User: The target is a lipoyl-binding domain-containing protein from Polycladospora coralii, possibly one domain of a longer chain. What does its binding site look like to a nanobody? Here are the sequences, numbered sequentially along each chain rather than by an antibody scheme.
Target: MIVRINRIKNSNSRGTIVEVASDYGTIEATWMGEVPDLQKLYDVEFDIPIKLRWGNEIKKSNHNSYSIYSFSESTCLIGKIVSSDRVDNCTLFKIGNSNVLLETIGEVYEAGSMIEVTTPEVLLYNTHV
Starting nanobody: QVQLQESGGGLVQPGGSLTLSCAASGYTFDDLLIGWFRQAPGKENEGVAAIPASSGSTTYADSVKGRFTISRDNAKDTVYLRMNSLKPEDTAIYYCASVILGEESYNGFDYWGQGTQVTVSS

Folding the sequences together gives this model.
Amino acid sequence: MIVRINRIKNSNSRGTIVEVASDYGTIEATWMGEVPDLQKLYDVEFDIPIKLRWGNEIKKSNHNSYSIYSFSESTCLIGKIVSSDRVDNCTLFKIGNSNVLLETIGEVYEAGSMIEVTTPEVLLYNTHV
Amino acid sequence: QVQLQESGGGLVQPGGSLTLSCAASGYTFDDLLIGWFRQAPGKENEGVAAIPASSGSTTYADSVKGRFTISRDNAKDTVYLRMNSLKPEDTAIYYCASVILGEESYNGFDYWGQGTQVTVSS
Repeated sequence: MIVRINRIKNSNSRGTIVEVASDYGTIEATWMGEVPDLQKLYDVEFDIPIKLRWGNEIKKSNHNSYSIYSFSESTCLIGKIVSSDRVDNCTLFKIGNSNVLLETIGEVYEAGSMIEVTTPEVLLYNTHV
Repeated sequence: QVQLQESGGGLVQPGGSLTLSCAASGYTFDDLLIGWFRQAPGKENEGVAAIPASSGSTTYADSVKGRFTISRDNAKDTVYLRMNSLKPEDTAIYYCASVILGEESYNGFDYWGQGTQVTVSS
């Protein structure tokens, strides 16, 4: 996903806290590795470092567009289920053309469903593309 | 342009309840994320609760979880904050704010109401 660095805040134990803007909204996230430059565009990969429970952190969404936002200490990602694997408890989730691999617990929703994913932290990795 | 109007503030005793309302206009309600913020005297503004116009993902600050409930009435383009078990530390000016979902923002929420005072005192 292409993001622009709007703000560089403080650091946490994992990396640098940043505010990033994308075509789907603006979030606060943890930037992994070298501190990015303000107002620069990066291609990033998203990681959610927690296990997500169907019916809790993951809910069906009535919103039919891709969206990301942060509020307080939480981030919400609205996107579509691409596929799920019950054996390894992984779900491929997309926001636009960008895929995010989710580690999940519980009963899977149908592929093609719009879902809302709530997490206290999102990690960003520069793909260096 | 998004316009927000708060109401329902007032004076209440500790342990009491109060419901705030935020009426939205000037934009498609279903595309808004609406949140409540508060600012106590001498403190920074803090997020309290937020709800997208879509169902599901309400968000709360840890300090209000289990006591406050955010809800919406899409027929009235209105968001509510029901505050139960109020404490003196809940005393603040409460602001309704919004951002358009799926749009880029700068510094979080772009549209703000004028605020409503909540005072919790014996």

Reply: The site is mostly strand surface. The target's Y69 and F71 offer aromatic surface, with A21 and I27 adding smaller nonpolar patches. Charged residues surround them: R4 and R7 are positive, E19, E28 and E116 negative. Loop residues such as D23, N62 and H63 add polar edges.

In the starting nanobody, L33 in CDR1 sits against Y69, while F37, A50, T59 and F109 gather around F71. CDR3 does much of the rest: L101 meets H63 and Y69, E104 forms a salt bridge with R4, and the backbone of S105 hydrogen-bonds to T26. In CDR2, S57 hydrogen-bonds to E116. The structures and the direction of every binding change here are computed, and no measurement has confirmed them.

User: Start with CDR1. What does I34V do?

Reply: It is predicted to be tolerated, with affinity essentially unchanged, so the starting nanobody remains the working design. I34 has no steady contact with the target, and neither does V34. Both are nonpolar and similar in size, which probably explains the small effect.

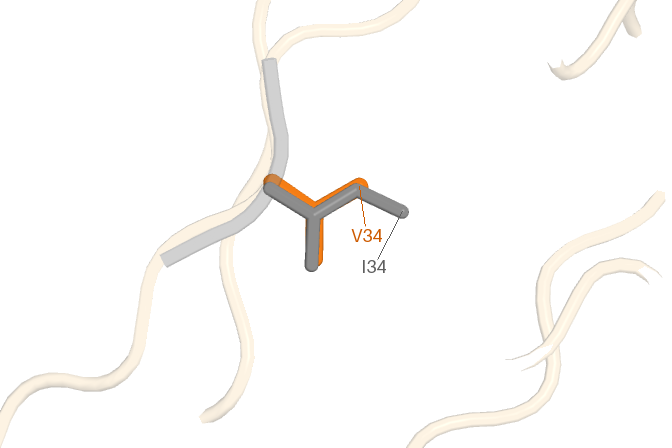
Close-up of I34V, with the old side chain in gray and the new one in orange; no target residue is close enough to be drawn. Dashes in these pictures mark polar contacts in a single prediction; some don't hold up in repeat predictions, and the text doesn't count them.

User: Now CDR2. How does T58P compare with the working design?

Reply: Predicted affinity is higher, and T58P is carried forward. The contacts explain little of this, because neither T58 nor P58 steadily touches the target. The one recorded shift is in CDR3, where the binder's E104 now also rests against the target's S22. Proline is more rigid than threonine, so a steadier loop is possible, but that is only an inference.

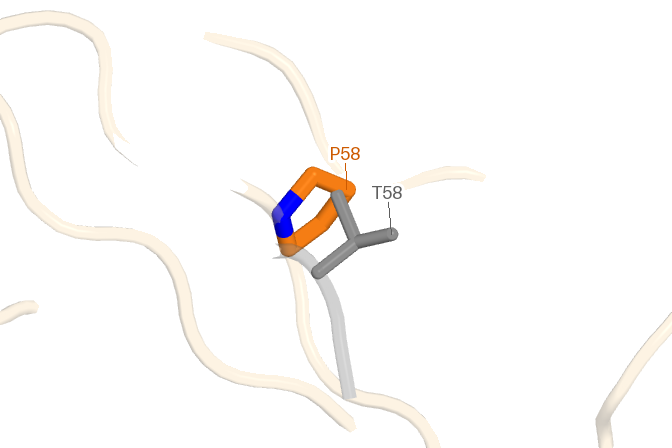
Close-up of T58P in CDR2, with no target residue close enough to be drawn.

User: Two positions earlier in the same loop, what about G56K?

Reply: This substitution scores below the working design, which stays as it is. G56 only grazes the target's E116, and K56 finds no steady partner, despite a positive charge that might have suited a glutamate. The binder's S105 also loses its backbone hydrogen bond to the target's N6. A long, charged side chain may simply be awkward where glycine sat.

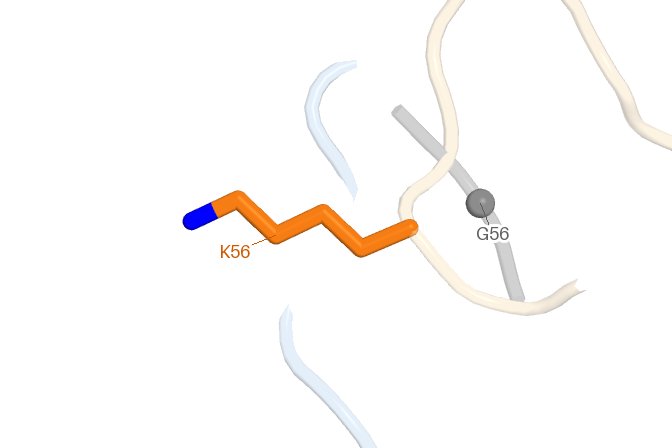
Close-up of G56K, with the old binder laid onto the new pose and no target residue close enough to be drawn.

User: E104 in CDR3 faces R4. What happens with E104H?

Reply: Predicted binding is weaker, and E104 stays. The glutamate forms a salt bridge with the target's R4 and lies against A21 and S22, though its negative charge is also close to D23. H104 keeps only the A21 contact, and the backbone hydrogen bond from S105 to N6 disappears as well. Losing the negative charge opposite R4 is the likeliest reason, and it seems to outweigh any relief near D23.

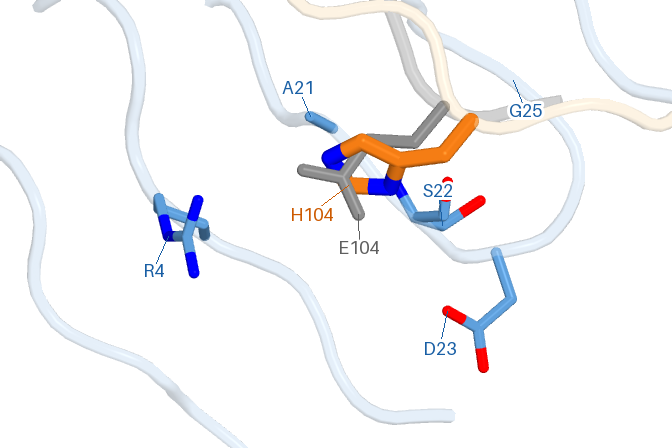
Close-up of E104H with the target's R4, A21, S22, D23 and G25.

User: Back in CDR1, L33 lies against Y69. Is L33M a fair swap?

Reply: It is predicted to be strongly damaging, so L33 is kept. In the working design, L33 makes nonpolar contact with the target's Y69. With M33 the model does not settle on a reliable placement, so its contacts cannot be read. Methionine is also nonpolar but more flexible, which may matter here; the contacts cannot show it.

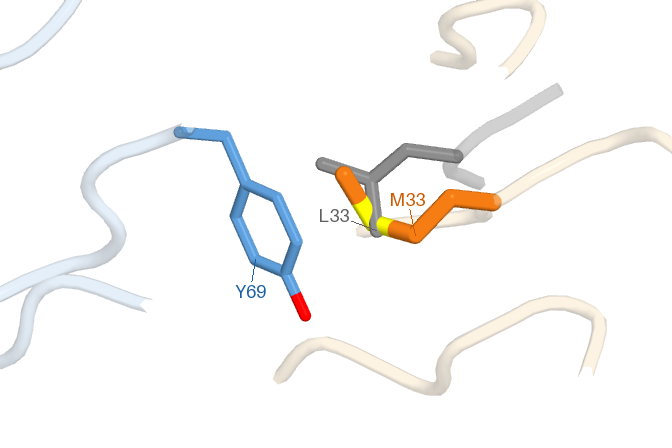
Close-up of L33M beside the target's Y69.

User: And G102S, in CDR3?

Reply: A large predicted loss, and the working design is unchanged. The backbone of G102 hydrogen-bonds to the target's S67. The variant has no trustworthy pose, so the fate of that bond is unknown. Serine adds a side chain where glycine has none, and a lack of room or of backbone freedom is a reasonable guess.

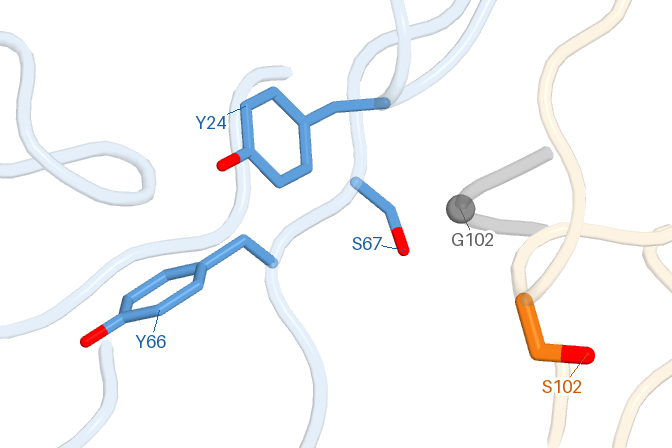
Close-up of G102S, with the variant laid onto the earlier design's pose, near the target's Y24, Y66 and S67.

User: There is another CDR3 glycine at 108. How does G108L fare?

Reply: Predicted affinity is much higher, and G108L joins the working design. G108 merely brushes the target's E19 and T26, whereas L108 lies firmly against E19, T26 and I27. The backbone of E103 also gains a hydrogen bond with the backbone of G25. There are costs: L101 loses its contact with H63, and S105 its backbone hydrogen bond to N6. The new nonpolar surface beside I27 probably more than repays them.

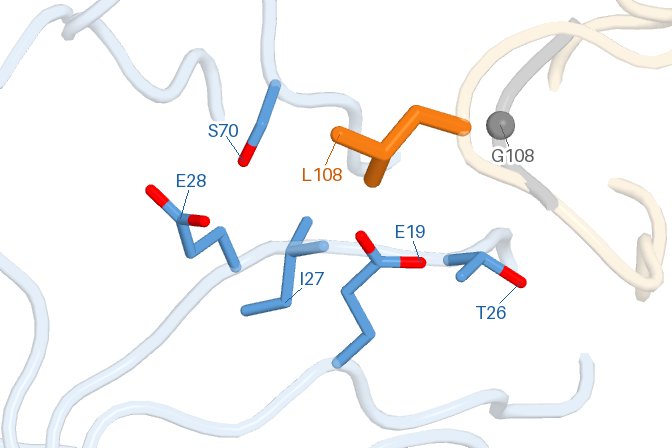
Close-up of G108L with the target's E19, T26, I27, E28 and S70.

User: In CDR2, S55 sits near N62 and H63. What does S55Q do?

Reply: Predicted binding is about the same, and S55 remains. S55 touches the target's N62, and its side chain hydrogen-bonds to the backbone of H63. Q55 keeps the N62 contact but loses that bond, and neighboring S54 loses its own hydrogen bond to H63. Glutamine is still polar and uncharged, which may be why the exchange costs so little.

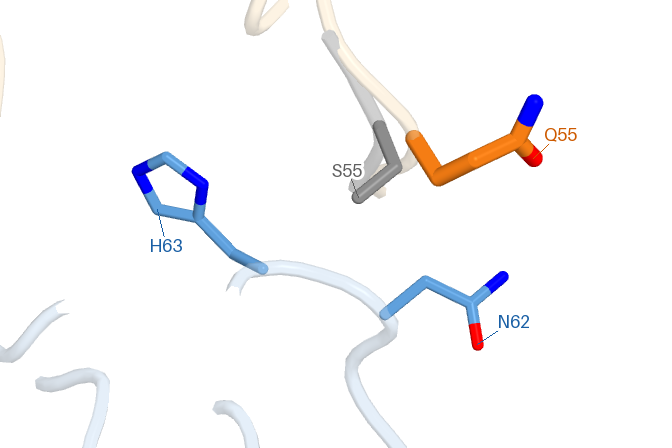
Close-up of S55Q with the target's N62 and H63.

User: What about a charged side chain at the same position, S55K?

Reply: This one scores far below the working design, so S55 stays again. K55 barely reaches N62 and has no hydrogen bond to H63. Elsewhere contacts reshuffle: S54 now bonds to E116 and L101 meets H63, while S57 loses its bond to E116 and E104 its contact with A21. Since Q55 also gives up the H63 bond at little cost, that loss alone is a poor explanation; lysine's positive charge is the more likely problem.

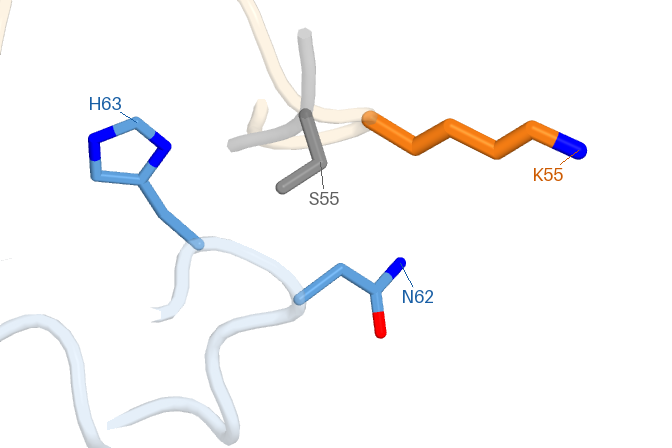
Close-up of S55K with the target's N62 and H63.

User: P52 is also in CDR2, near Y69. How does P52I do?

Reply: It is predicted to be advantageous, and I52 enters the working design. P52 hardly touches the target's Y69, while I52 lies against both Y69 and H63. The backbone of S105 regains its hydrogen bond to N6. In exchange, the backbone of S57 lets go of E116, the backbone bond between E103 and G25 is lost, and E104 leaves S22. A larger nonpolar side chain beside Y69 is the plausible source of the gain.

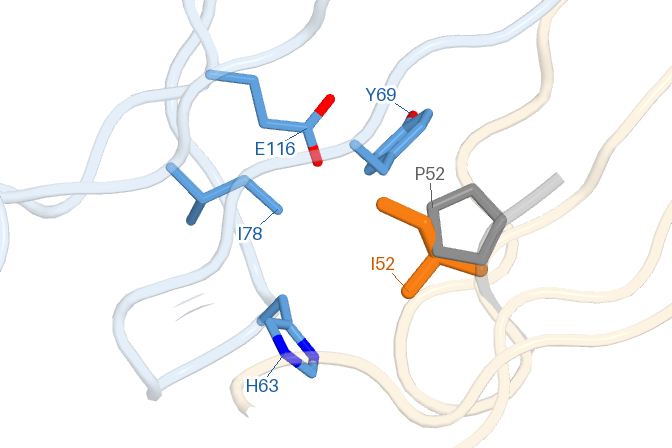
Close-up of P52I with the target's H63, Y69, I78 and E116.

User: T59 touches F71. Does T59S change much?

Reply: Hardly anything: predicted affinity is level with the working design, which keeps T59. Both T59 and S59 rest against the target's F71. They are small side chains with similar polarity, so a near-even result makes sense.

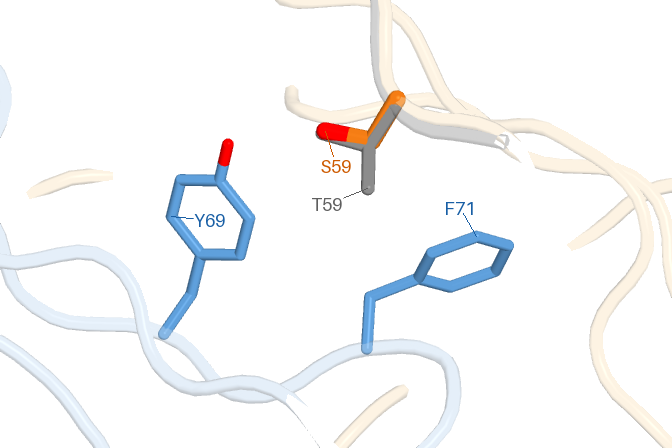
Close-up of T59S with the target's Y69 and F71.

User: In CDR3, what if a large aromatic replaces N107, as in N107W?

Reply: The prediction shows no clear change, and N107 is retained. N107 lightly touches the target's R7, E19 and T26. W107 makes a fuller contact with R7 but no longer reaches the other two. The broad aromatic surface may gain at R7 roughly what it gives up nearby.

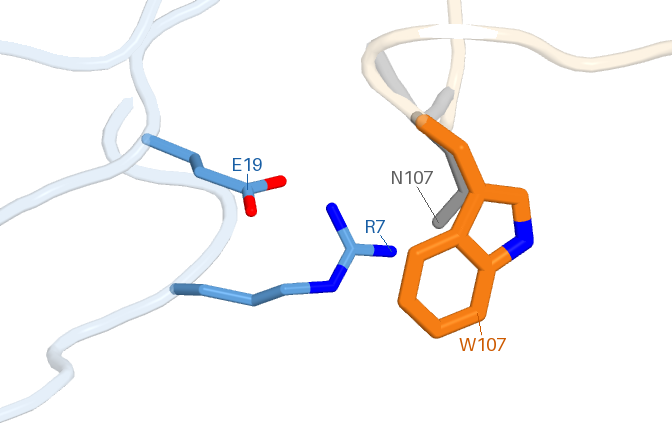
Close-up of N107W with the target's R7 and E19.

User: S105 bonds to both N6 and T26. How does S105Y compare?

Reply: Predicted binding is weaker, so S105 stays. The serine's backbone hydrogen-bonds to the target's N6 and T26, and its side chain also bonds to T26. Y105 keeps the backbone bond to T26, lies against G25 and T26, and reaches the backbone of I68 with its side chain. Yet the bond to N6 goes, E104 leaves A21, and L108 leaves S70. Tyrosine's bulk probably disturbs a closely fitted stretch.

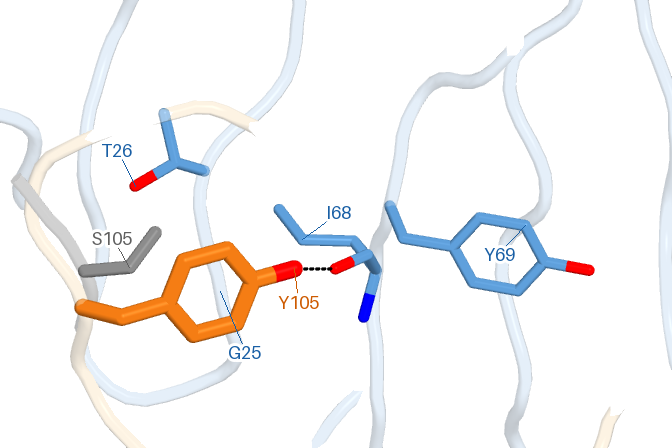
Close-up of S105Y with the target's G25, T26, I68 and Y69.

User: L101 touches H63, S67 and Y69. Is L101I equivalent?

Reply: Not by the prediction: it scores below the working design, and L101 is kept. I101 still meets the target's Y69 but loses H63 and S67. The backbone of S105 also drops its bond to N6. Isoleucine is just as nonpolar, so the different shape of its side chain is the likelier cause.

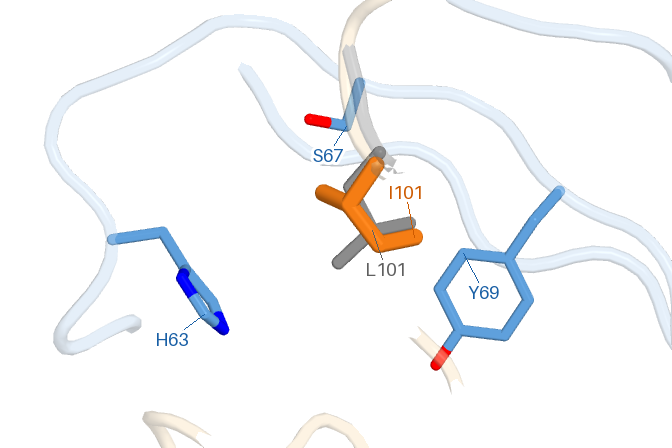
Close-up of L101I with the target's H63, S67 and Y69.

User: With E19 and E28 close to position 108, what does L108R do?

Reply: It brings a predicted loss, and L108 remains. R108 does form salt bridges with the target's E19 and E28, but it also sits near K9, a like charge, and gives up contact with I27 and S70. The S105 backbone bond to N6 and the E104 contact with A21 vanish too. The new charge pairs apparently do not make up for the lost nonpolar contact.

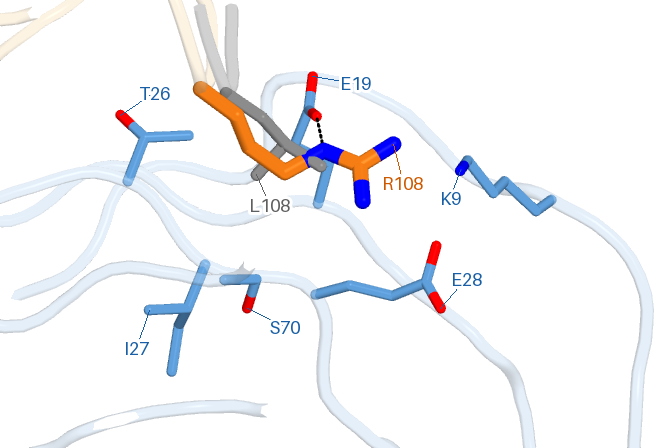
Close-up of L108R with the target's K9, E19, T26, I27, E28 and S70.

User: And an aromatic there, L108Y?

Reply: Predicted affinity is lower again, so the working design holds. Y108 keeps all of the leucine's contacts, E19, T26, I27 and S70, then adds E28 and a hydrogen bond to K9. However, S105 loses its backbone bond to N6 and E104 its contact with A21, as they do with R108. A larger, more polar side chain may upset the neighboring CDR3 contacts.

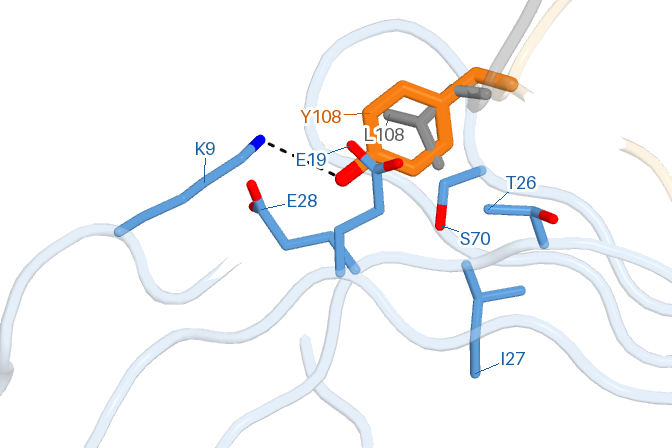
Close-up of L108Y with the target's K9, E19, T26, I27, E28 and S70.

User: Next to it, F109 meets F71. What does F109Y do?

Reply: It is predicted to be tolerated, with no real change, and F109 stays. F109 lies against the target's F71. Y109 swaps that contact for a side-chain hydrogen bond to the backbone of S70. One interaction seems to balance the other.

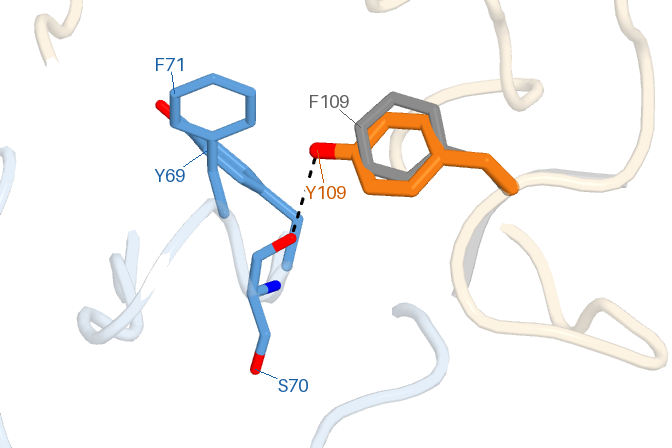
Close-up of F109Y with the target's Y69, S70 and F71.

User: So which design comes out best overall?

Reply: The working design carrying T58P/G108L/P52I. Its predicted binding is far stronger than the starting nanobody's, and its modelled interface is confident.
Final nanobody: QVQLQESGGGLVQPGGSLTLSCAASGYTFDDLLIGWFRQAPGKENEGVAAIIASSGSPTYADSVKGRFTISRDNAKDTVYLRMNSLKPEDTAIYYCASVILGEESYNLFDYWGQGTQVTVSS

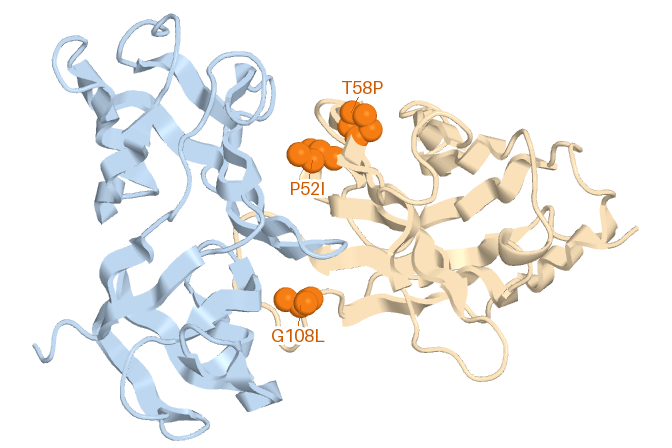
The whole final complex, with the target in pale blue, the binder in pale orange and the side chains that differ from the start as orange spheres.

User: What does this target want from a binder?

Reply: The predictions favor nonpolar side chains against the strand surface. Leucine is preferred at 108, near I27, over glycine, arginine and tyrosine. Leucine also does best at 101 and 33, where even isoleucine and methionine, respectively, are predicted to cost affinity. Isoleucine at 52 adds contact with Y69 and H63. Around F71, position 109 accepts phenylalanine or tyrosine, and 59 accepts threonine or serine.

Polar needs are more local. An acidic residue at 104 suits R4, and a small serine at 105 preserves the bonds to N6 and T26. Position 55 takes serine or glutamine, but lysine is best avoided there and at 56. Glycine at 102 looks worth keeping, though the failed serine variant leaves the reason open. Proline at 58 is favored without a clear contact to explain it.

The broader lesson is that a new contact is not automatically a gain. R108 and Y108 both find new partners, yet both are predicted to bind less well than leucine, as neighboring CDR3 contacts are lost.